Side-chain preferences of a minibinder against a bacterial DNA resolvase

This site on a bacterial DNA resolvase poses a problem of mixed chemistry: nonpolar side chains lie close to charged ones along its helices and loops. A binder has to shield the first kind from water without burying the second unpaired.

Target sequence: MRNAMKIGYARVSTVDQDAGLEAQIRDLKAAGCEKIFSEKISGTDSQRPELQEALAYIRSGDVLVVTKPDRLARSTADLLSYVQTLQSTKCGLIVLSMNGTTLDTTSPTSKLMLTMLAAVAEFERDLMLERQREGIAKAKAEGRPMGRPRTVLSKTETIRKLRQKGLSAADIARKLGIARSGVYRALETVKA

Starting design, a helical minibinder of 64 residues: EDEDERLAERFYDALAEFGDEGREEFRAIIRKYARKGESEEEAQIRFLRELRASFFSDDARSRQ

In silico complex, binder last:
Amino acid sequence: MRNAMKIGYARVSTVDQDAGLEAQIRDLKAAGCEKIFSEKISGTDSQRPELQEALAYIRSGDVLVVTKPDRLARSTADLLSYVQTLQSTKCGLIVLSMNGTTLDTTSPTSKLMLTMLAAVAEFERDLMLERQREGIAKAKAEGRPMGRPRTVLSKTETIRKLRQKGLSAADIARKLGIARSGVYRALETVKA
Amino acid sequence: EDEDERLAERFYDALAEFGDEGREEFRAIIRKYARKGESEEEAQIRFLRELRASFFSDDARSRQ
Repeated sequence: MRNAMKIGYARVSTVDQDAGLEAQIRDLKAAGCEKIFSEKISGTDSQRPELQEALAYIRSGDVLVVTKPDRLARSTADLLSYVQTLQSTKCGLIVLSMNGTTLDTTSPTSKLMLTMLAAVAEFERDLMLERQREGIAKAKAEGRPMGRPRTVLSKTETIRKLRQKGLSAADIARKLGIARSGVYRALETVKA
Repeated sequence: EDEDERLAERFYDALAEFGDEGREEFRAIIRKYARKGESEEEAQIRFLRELRASFFSDDARSRQ
């Protein structure tokens, strides 16, 4: 019987100033959020406890609100996964500022934006697979077995753990001293 | 560049399911997004490029 509730989520890295978090909270309040969960999480942190609390608090009909896509998701595919999860429990997602527009999954016009995101996600996946093939072809031309370097594959569990902590593929590659393509490959091995 | 044009083609194909009405809605968004002197096609490519970039905000910029 209660009206839909807007639940805000704000996040900054531990190296950001507190002013960034205060600005997000102000924008979330202006958007009508009645309950706001916020956290400071380092780029190496494994969990988002306040996001988990926000997701546990949300009930059917509620809407999760974030100020920008990178406050919630690390990729287009990651954002779509949150949208699908929220929709499966009849909840919405609002991203206040995404590329100069607002994503609002409760709006009838959201299908266009979601289609745009899906196309980007599929393209990014296809590009990653294409570069994997190029890396294999180059290794064969150089006479080395490059298709499956043991160093990258032996680090798959570490790479997945760092991804779960919120590090981007680029950050993971830098931290581990390996090519970005190797990080994508490791994250991909479950699916084919 | 080639990647940007390939993404734009992929996206335009995905719009087919929305028919002419959906394509026109997208064009209206792109016209509003376009900068002075930018063609609709250039603005579309930039829009999709920046949409991709909104999730990789830590690439080069965060190392400032």

All structures are predicted, and all effects on binding are computed from their interfaces rather than measured. Each candidate carries mutations made to the working design, the best binder so far.

The first candidate changes F to Q at position 11 and F to L at position 47. Both phenylalanines touch target M116, and F47 also meets target N99. The pair is predicted to leave the binder holding the target far less tightly. No reliable pose emerges, but lost nonpolar cover over M116 is a plausible cause.

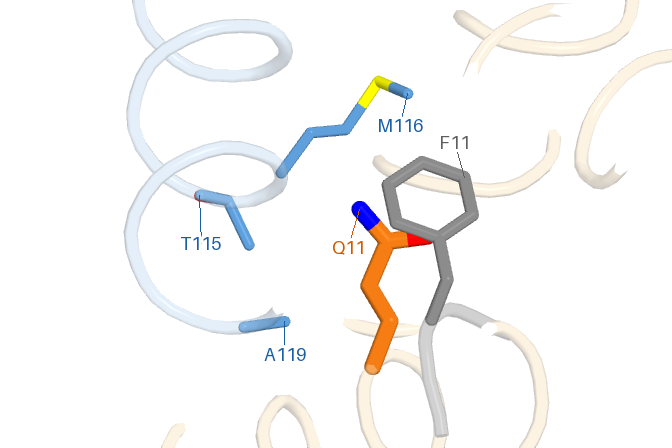
F to Q at position 11 near target T115, M116 and A119, with the old side chain gray, the new one orange and target residues blue. The close-ups each come from a single predicted structure, whose polar contacts are dashed; the text counts only contacts that most of the models share.

The next candidate changes Y to H at position 33, which grazes target N99, and L to G at position 51, which rests against target M98, N99 and L117. In the prediction, this appears to compromise binding severely. The placement is uncertain, though glycine may both leave a cavity and loosen the binder's third helix.

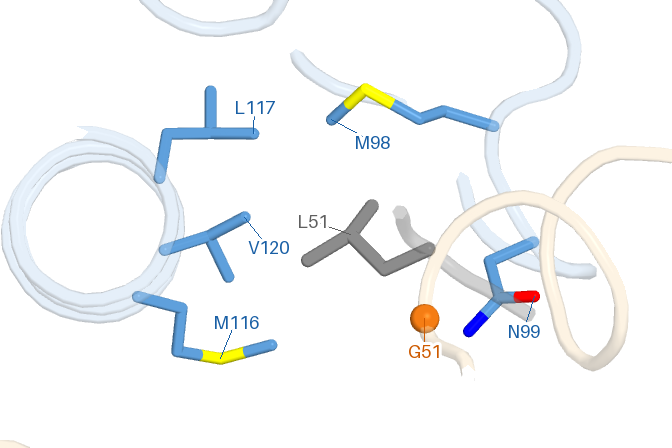
L to G at position 51, with target M98, N99 and L117.

R to H at position 52 comes with D to N at position 59. Binder R52 touches target F123 and forms a salt bridge with target E124, while D59 has no steady partner. The modelled binder now binds less readily. Its contacts are unresolved, but a shorter, mostly neutral histidine would be unlikely to keep the bridge.

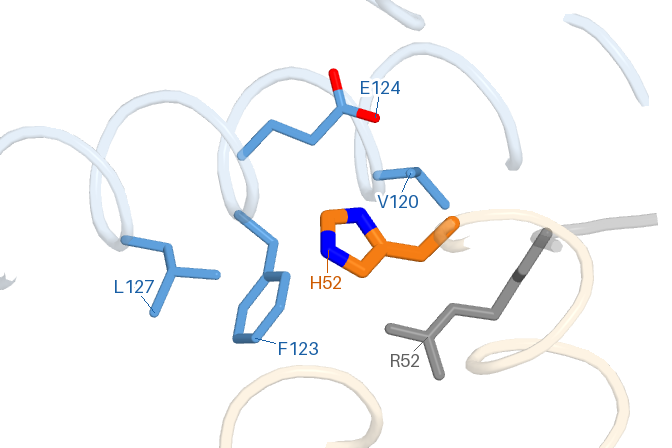
R to H at position 52, with target F123 and E124.

F to Y at position 11, against target M116, is paired with D to Y at position 58, which makes no lasting contact. The binder ends up binding worse in the calculation. Without a dependable pose, one can only suggest that a hydroxyl is unwelcome beside the methionine.

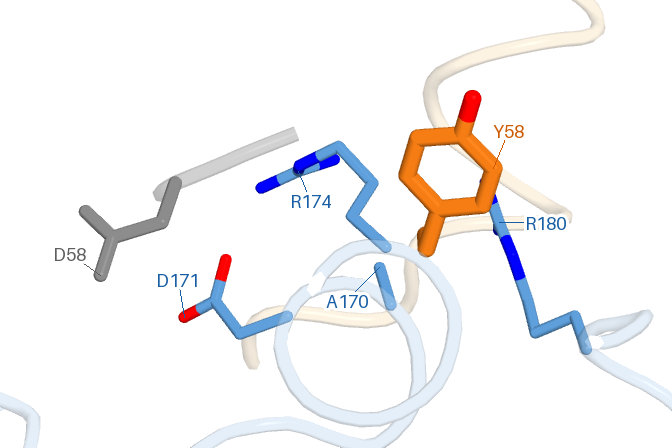
D to Y at position 58, with target A170, D171, R174 and R180.

Another candidate combines R to H at position 52, the partner of target E124, with F to K at position 55, whose ring sits among target P69, A73, S75, T76, L79 and L117. It is predicted to underperform the working design by a wide margin. It cannot be placed reliably, but burying a charge in that largely nonpolar pocket would probably add to the cost of losing the arginine.

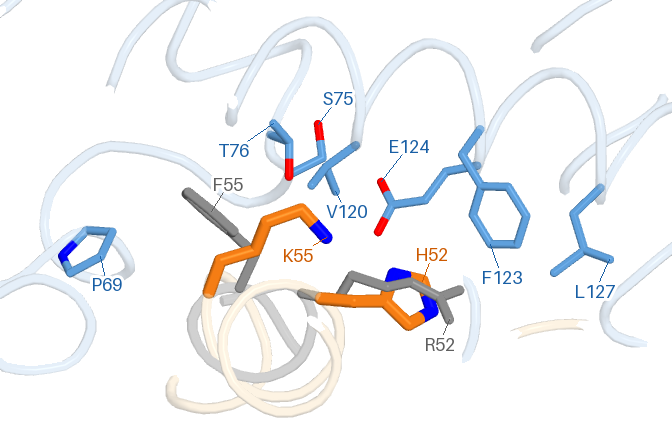
F to K at position 55 and R to H at position 52, with target P69, T76, F123 and E124.

A to G at position 14, which brushes target T115 and A119, accompanies R to A at position 52, beside target F123 and E124. In the model, this variant seems to bind far less strongly than the working design. No clear arrangement results; alanine cannot form the salt bridge, and glycine may destabilize the binder's first helix.

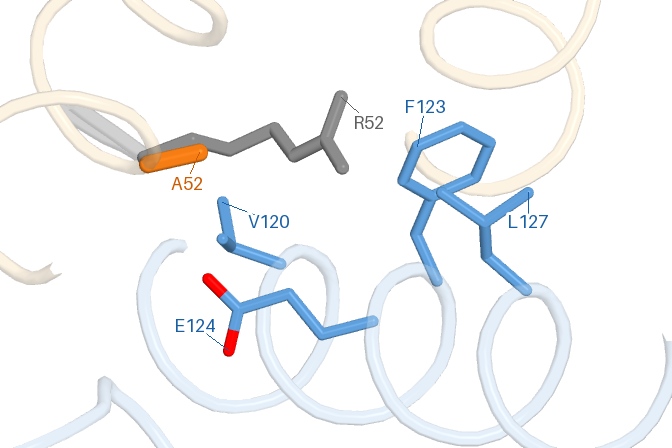
R to A at position 52, with target F123 and E124.

R to Q at position 10 replaces the salt-bridge partner of target D126, and F to M at position 55 replaces the ring beside target P69 and L79. Together they are expected to leave the binder attached less tightly. The pose is uncertain, and either the lost charge or the lost ring could be responsible. The starting sequence remains the working design.

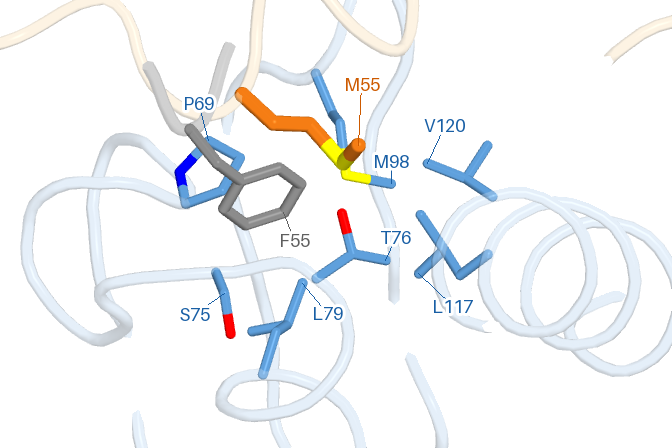
F to M at position 55, with target P69, T76 and L79.

Next come F to W at position 47, against target N99 and M116, and F to D at position 56, against target E124. The computation suggests a boost in binding, and both are carried forward. In a shifted pose, W47 keeps the backbone hydrogen bond to target N99, adds one to that residue's backbone and touches target M113. Binder D56 has no steady contact, and binder L51 leaves N99. Tryptophan may suit this spot by offering both a broad ring and a hydrogen-bond donor, although neither mutation is tested alone.

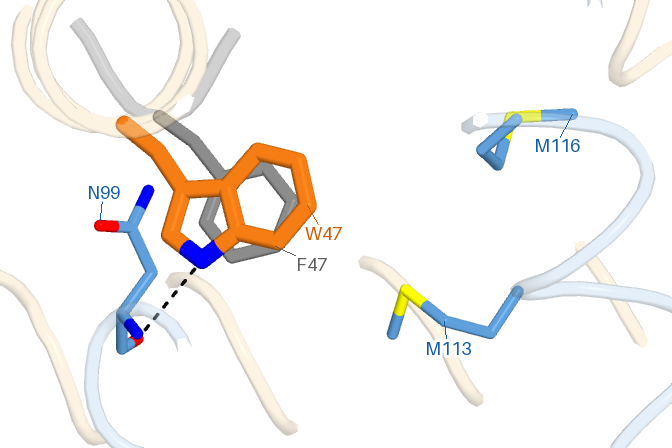
F to W at position 47, with target N99, M113 and M116.

F to V at position 11, on target M116, is joined by S to E at position 54, which skims target P69 and D70. The binder is now predicted to bind far more readily, and becomes the working design. The pose shifts, with V11 still on M116 and E54 against P69, while binder L15 and L51 gain target L112 and M116, respectively. A smaller nonpolar residue may let the helices settle closer, but the glutamate could matter as much.

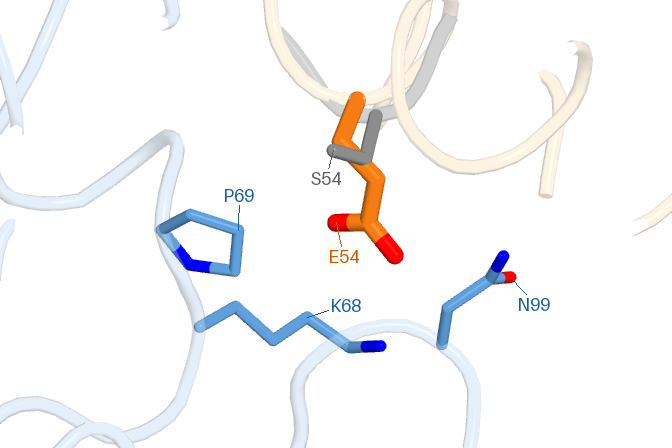
S to E at position 54, with target K68, P69 and N99.

E to D at position 1 and D to N at position 2 alter terminal residues with no stable target contact. The binder ends up with about the same predicted binding, and neither is kept. The new residues also stay free, which probably explains the indifference.

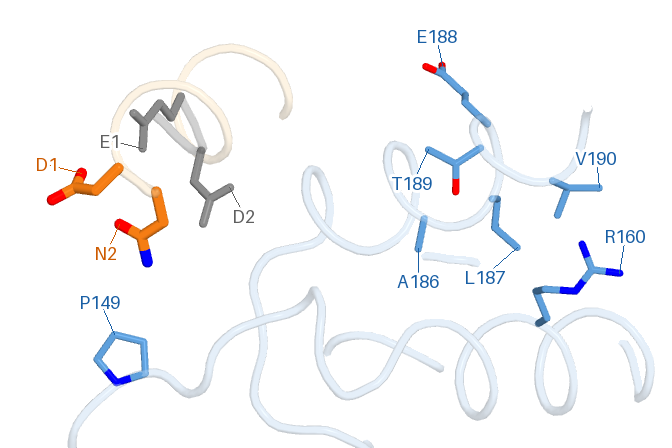
E to D at position 1 and D to N at position 2, with target P149, R160 and A186 through V190.

E to L at position 3 replaces a residue that touches target L127 and forms a salt bridge with target R131; E to D at position 17 shortens one that grazes target T115. This candidate underperforms the working design in predicted binding. L3 lies against target F123 and L127 without the bridge, D17 has no steady partner, and binder L51 loses target M116 as the pose shifts. The added nonpolar contact apparently fails to offset these losses.

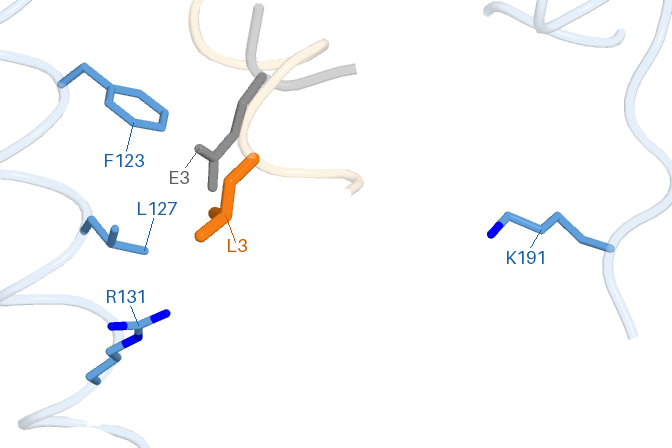
E to L at position 3, with target F123, L127 and R131.

Y to W at position 33, at the edge of target N99, comes with F to W at position 55, in the pocket around target P69 and T76. The variant seems, by computation, to bind about as strongly as the working design, which stays. W33 meets target N99 and G100, and W55 keeps the pocket contacts while adding target D70. In the shifted pose, binder D59 hydrogen-bonds to the backbone of target G43, but binder D58 loses a salt bridge with target R11. The pocket appears to accept a larger aromatic ring.

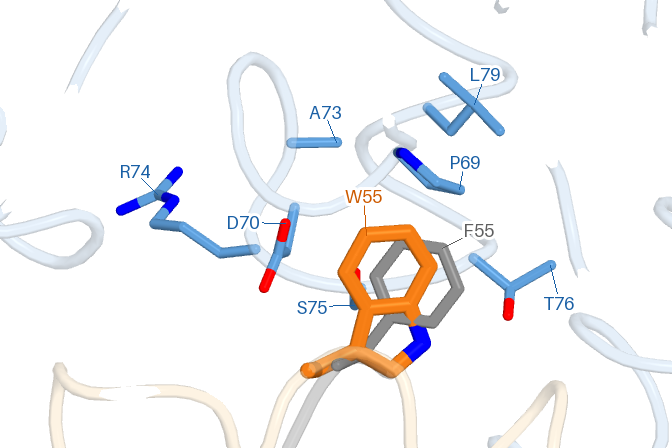
F to W at position 55, with target P69, D70, T76 and L79.

D to S at the free position 2 is combined with F to E at position 18, which covers target K111, L112 and T115. The pair probably leaves the modelled binding just as tight, and is not retained. S2 stays free, while E18 touches K111 and hydrogen-bonds to T115. Binder F26 gains target L112 and binder L48 gains target M116, perhaps compensating for the lost ring.

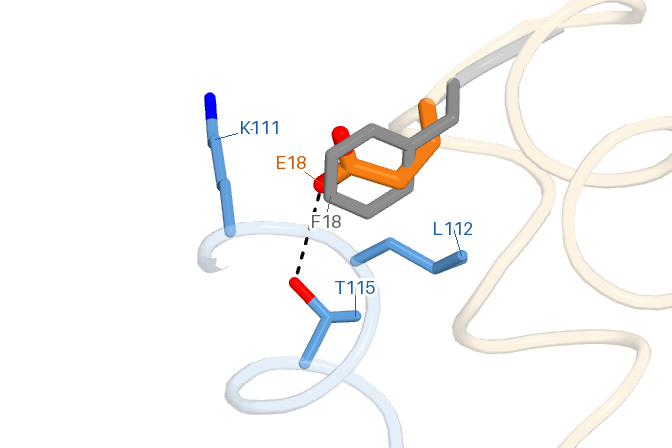
F to E at position 18, with target K111, L112 and T115.

E to D at position 3 shortens the partner of target L127 and R131, and E to K at position 41 reverses a charge with no steady target contact. The predicted effect appears neutral, so the working design stands. K41 remains unengaged, and D3 keeps L127 but loses the salt bridge, suggesting that this bridge is dispensable.

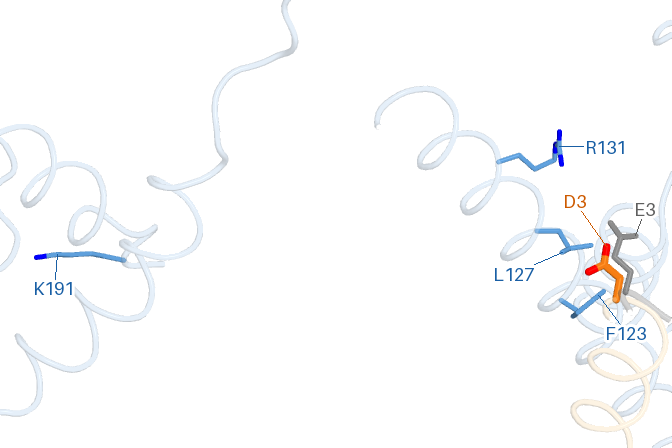
E to D at position 3, with target F123, L127 and R131.

D to S at the free position 2 returns alongside G to L at position 22, which only just reaches target L112. The binder now binds more readily in the prediction, and both mutations enter the working design. S2 still has no partner, whereas L22 lies across target K111, L112 and T115. Binder L15 gains target T115 and M116, and binder F26 gains L112; binder F18 loses L112 and binder L51 loses M116. Leucine may fill a gap and steady the second helix, though it is not tested alone.

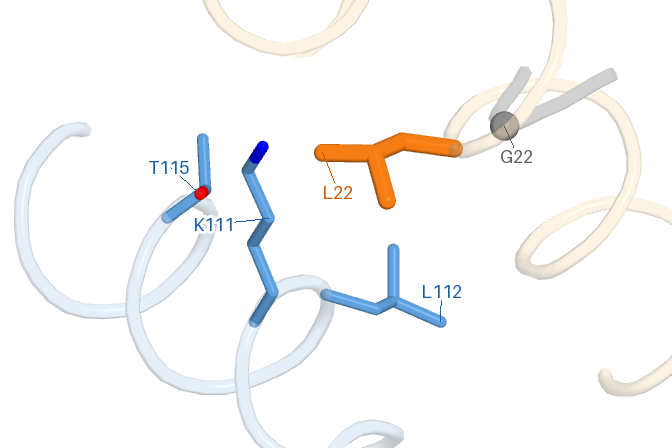
G to L at position 22, with target K111, L112 and T115.

Y to F at position 33, which brushes target N99, is paired with F to L at position 55, which touches target P69, A73, R74, S75, T76 and L79. The binder ends up binding worse in the model. F33 still only grazes N99, while L55 retains just P69 and T76, so leucine probably underfills the pocket.

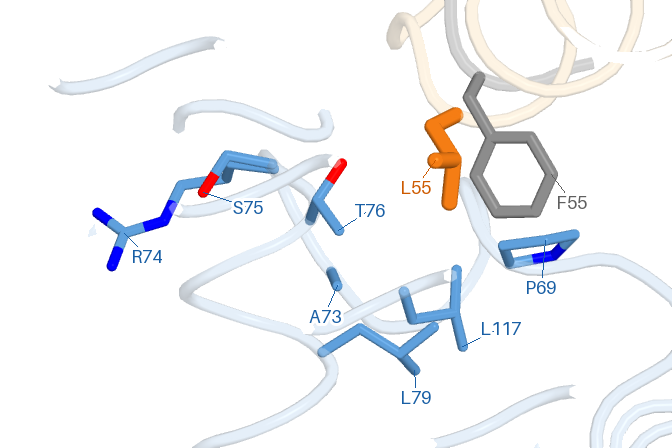
F to L at position 55, with target P69, A73, T76 and L79.

The best design overall carries S2, V11, L22, W47, E54 and D56. It is predicted to bind far better than the start, with a confidently modelled interface.

Final sequence: ESEDERLAERVYDALAEFGDELREEFRAIIRKYARKGESEEEAQIRWLRELRAEFDSDDARSRQ

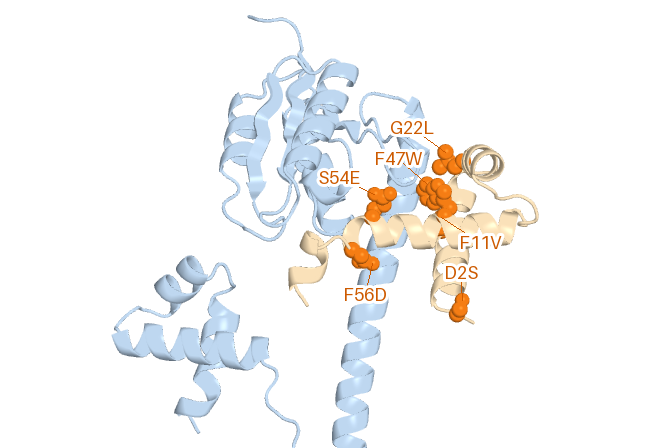
The whole final complex, with the target pale blue, the binder pale orange and side chains that differ from the start as orange spheres.

The predictions favor a binder that covers target L112, T115 and M116 with nonpolar side chains: a compact valine at position 11, leucines at 15 and 22, and phenylalanine at 26. On the binder's third helix, they favor tryptophan at 47 and leucine at 51 against target N99, glutamate at 54 beside target P69, and an aromatic ring at 55 in the pocket running from target P69 to L79. Binder arginines at 6, 10 and 52 pair with target E130, D126 and E124, respectively. Because the mutations come in pairs, these individual preferences remain inferences. The predictions argue against polar groups at binder position 11, charged or nonaromatic residues at 55, glycine at helical positions 14 and 51, and replacing the arginine at 52.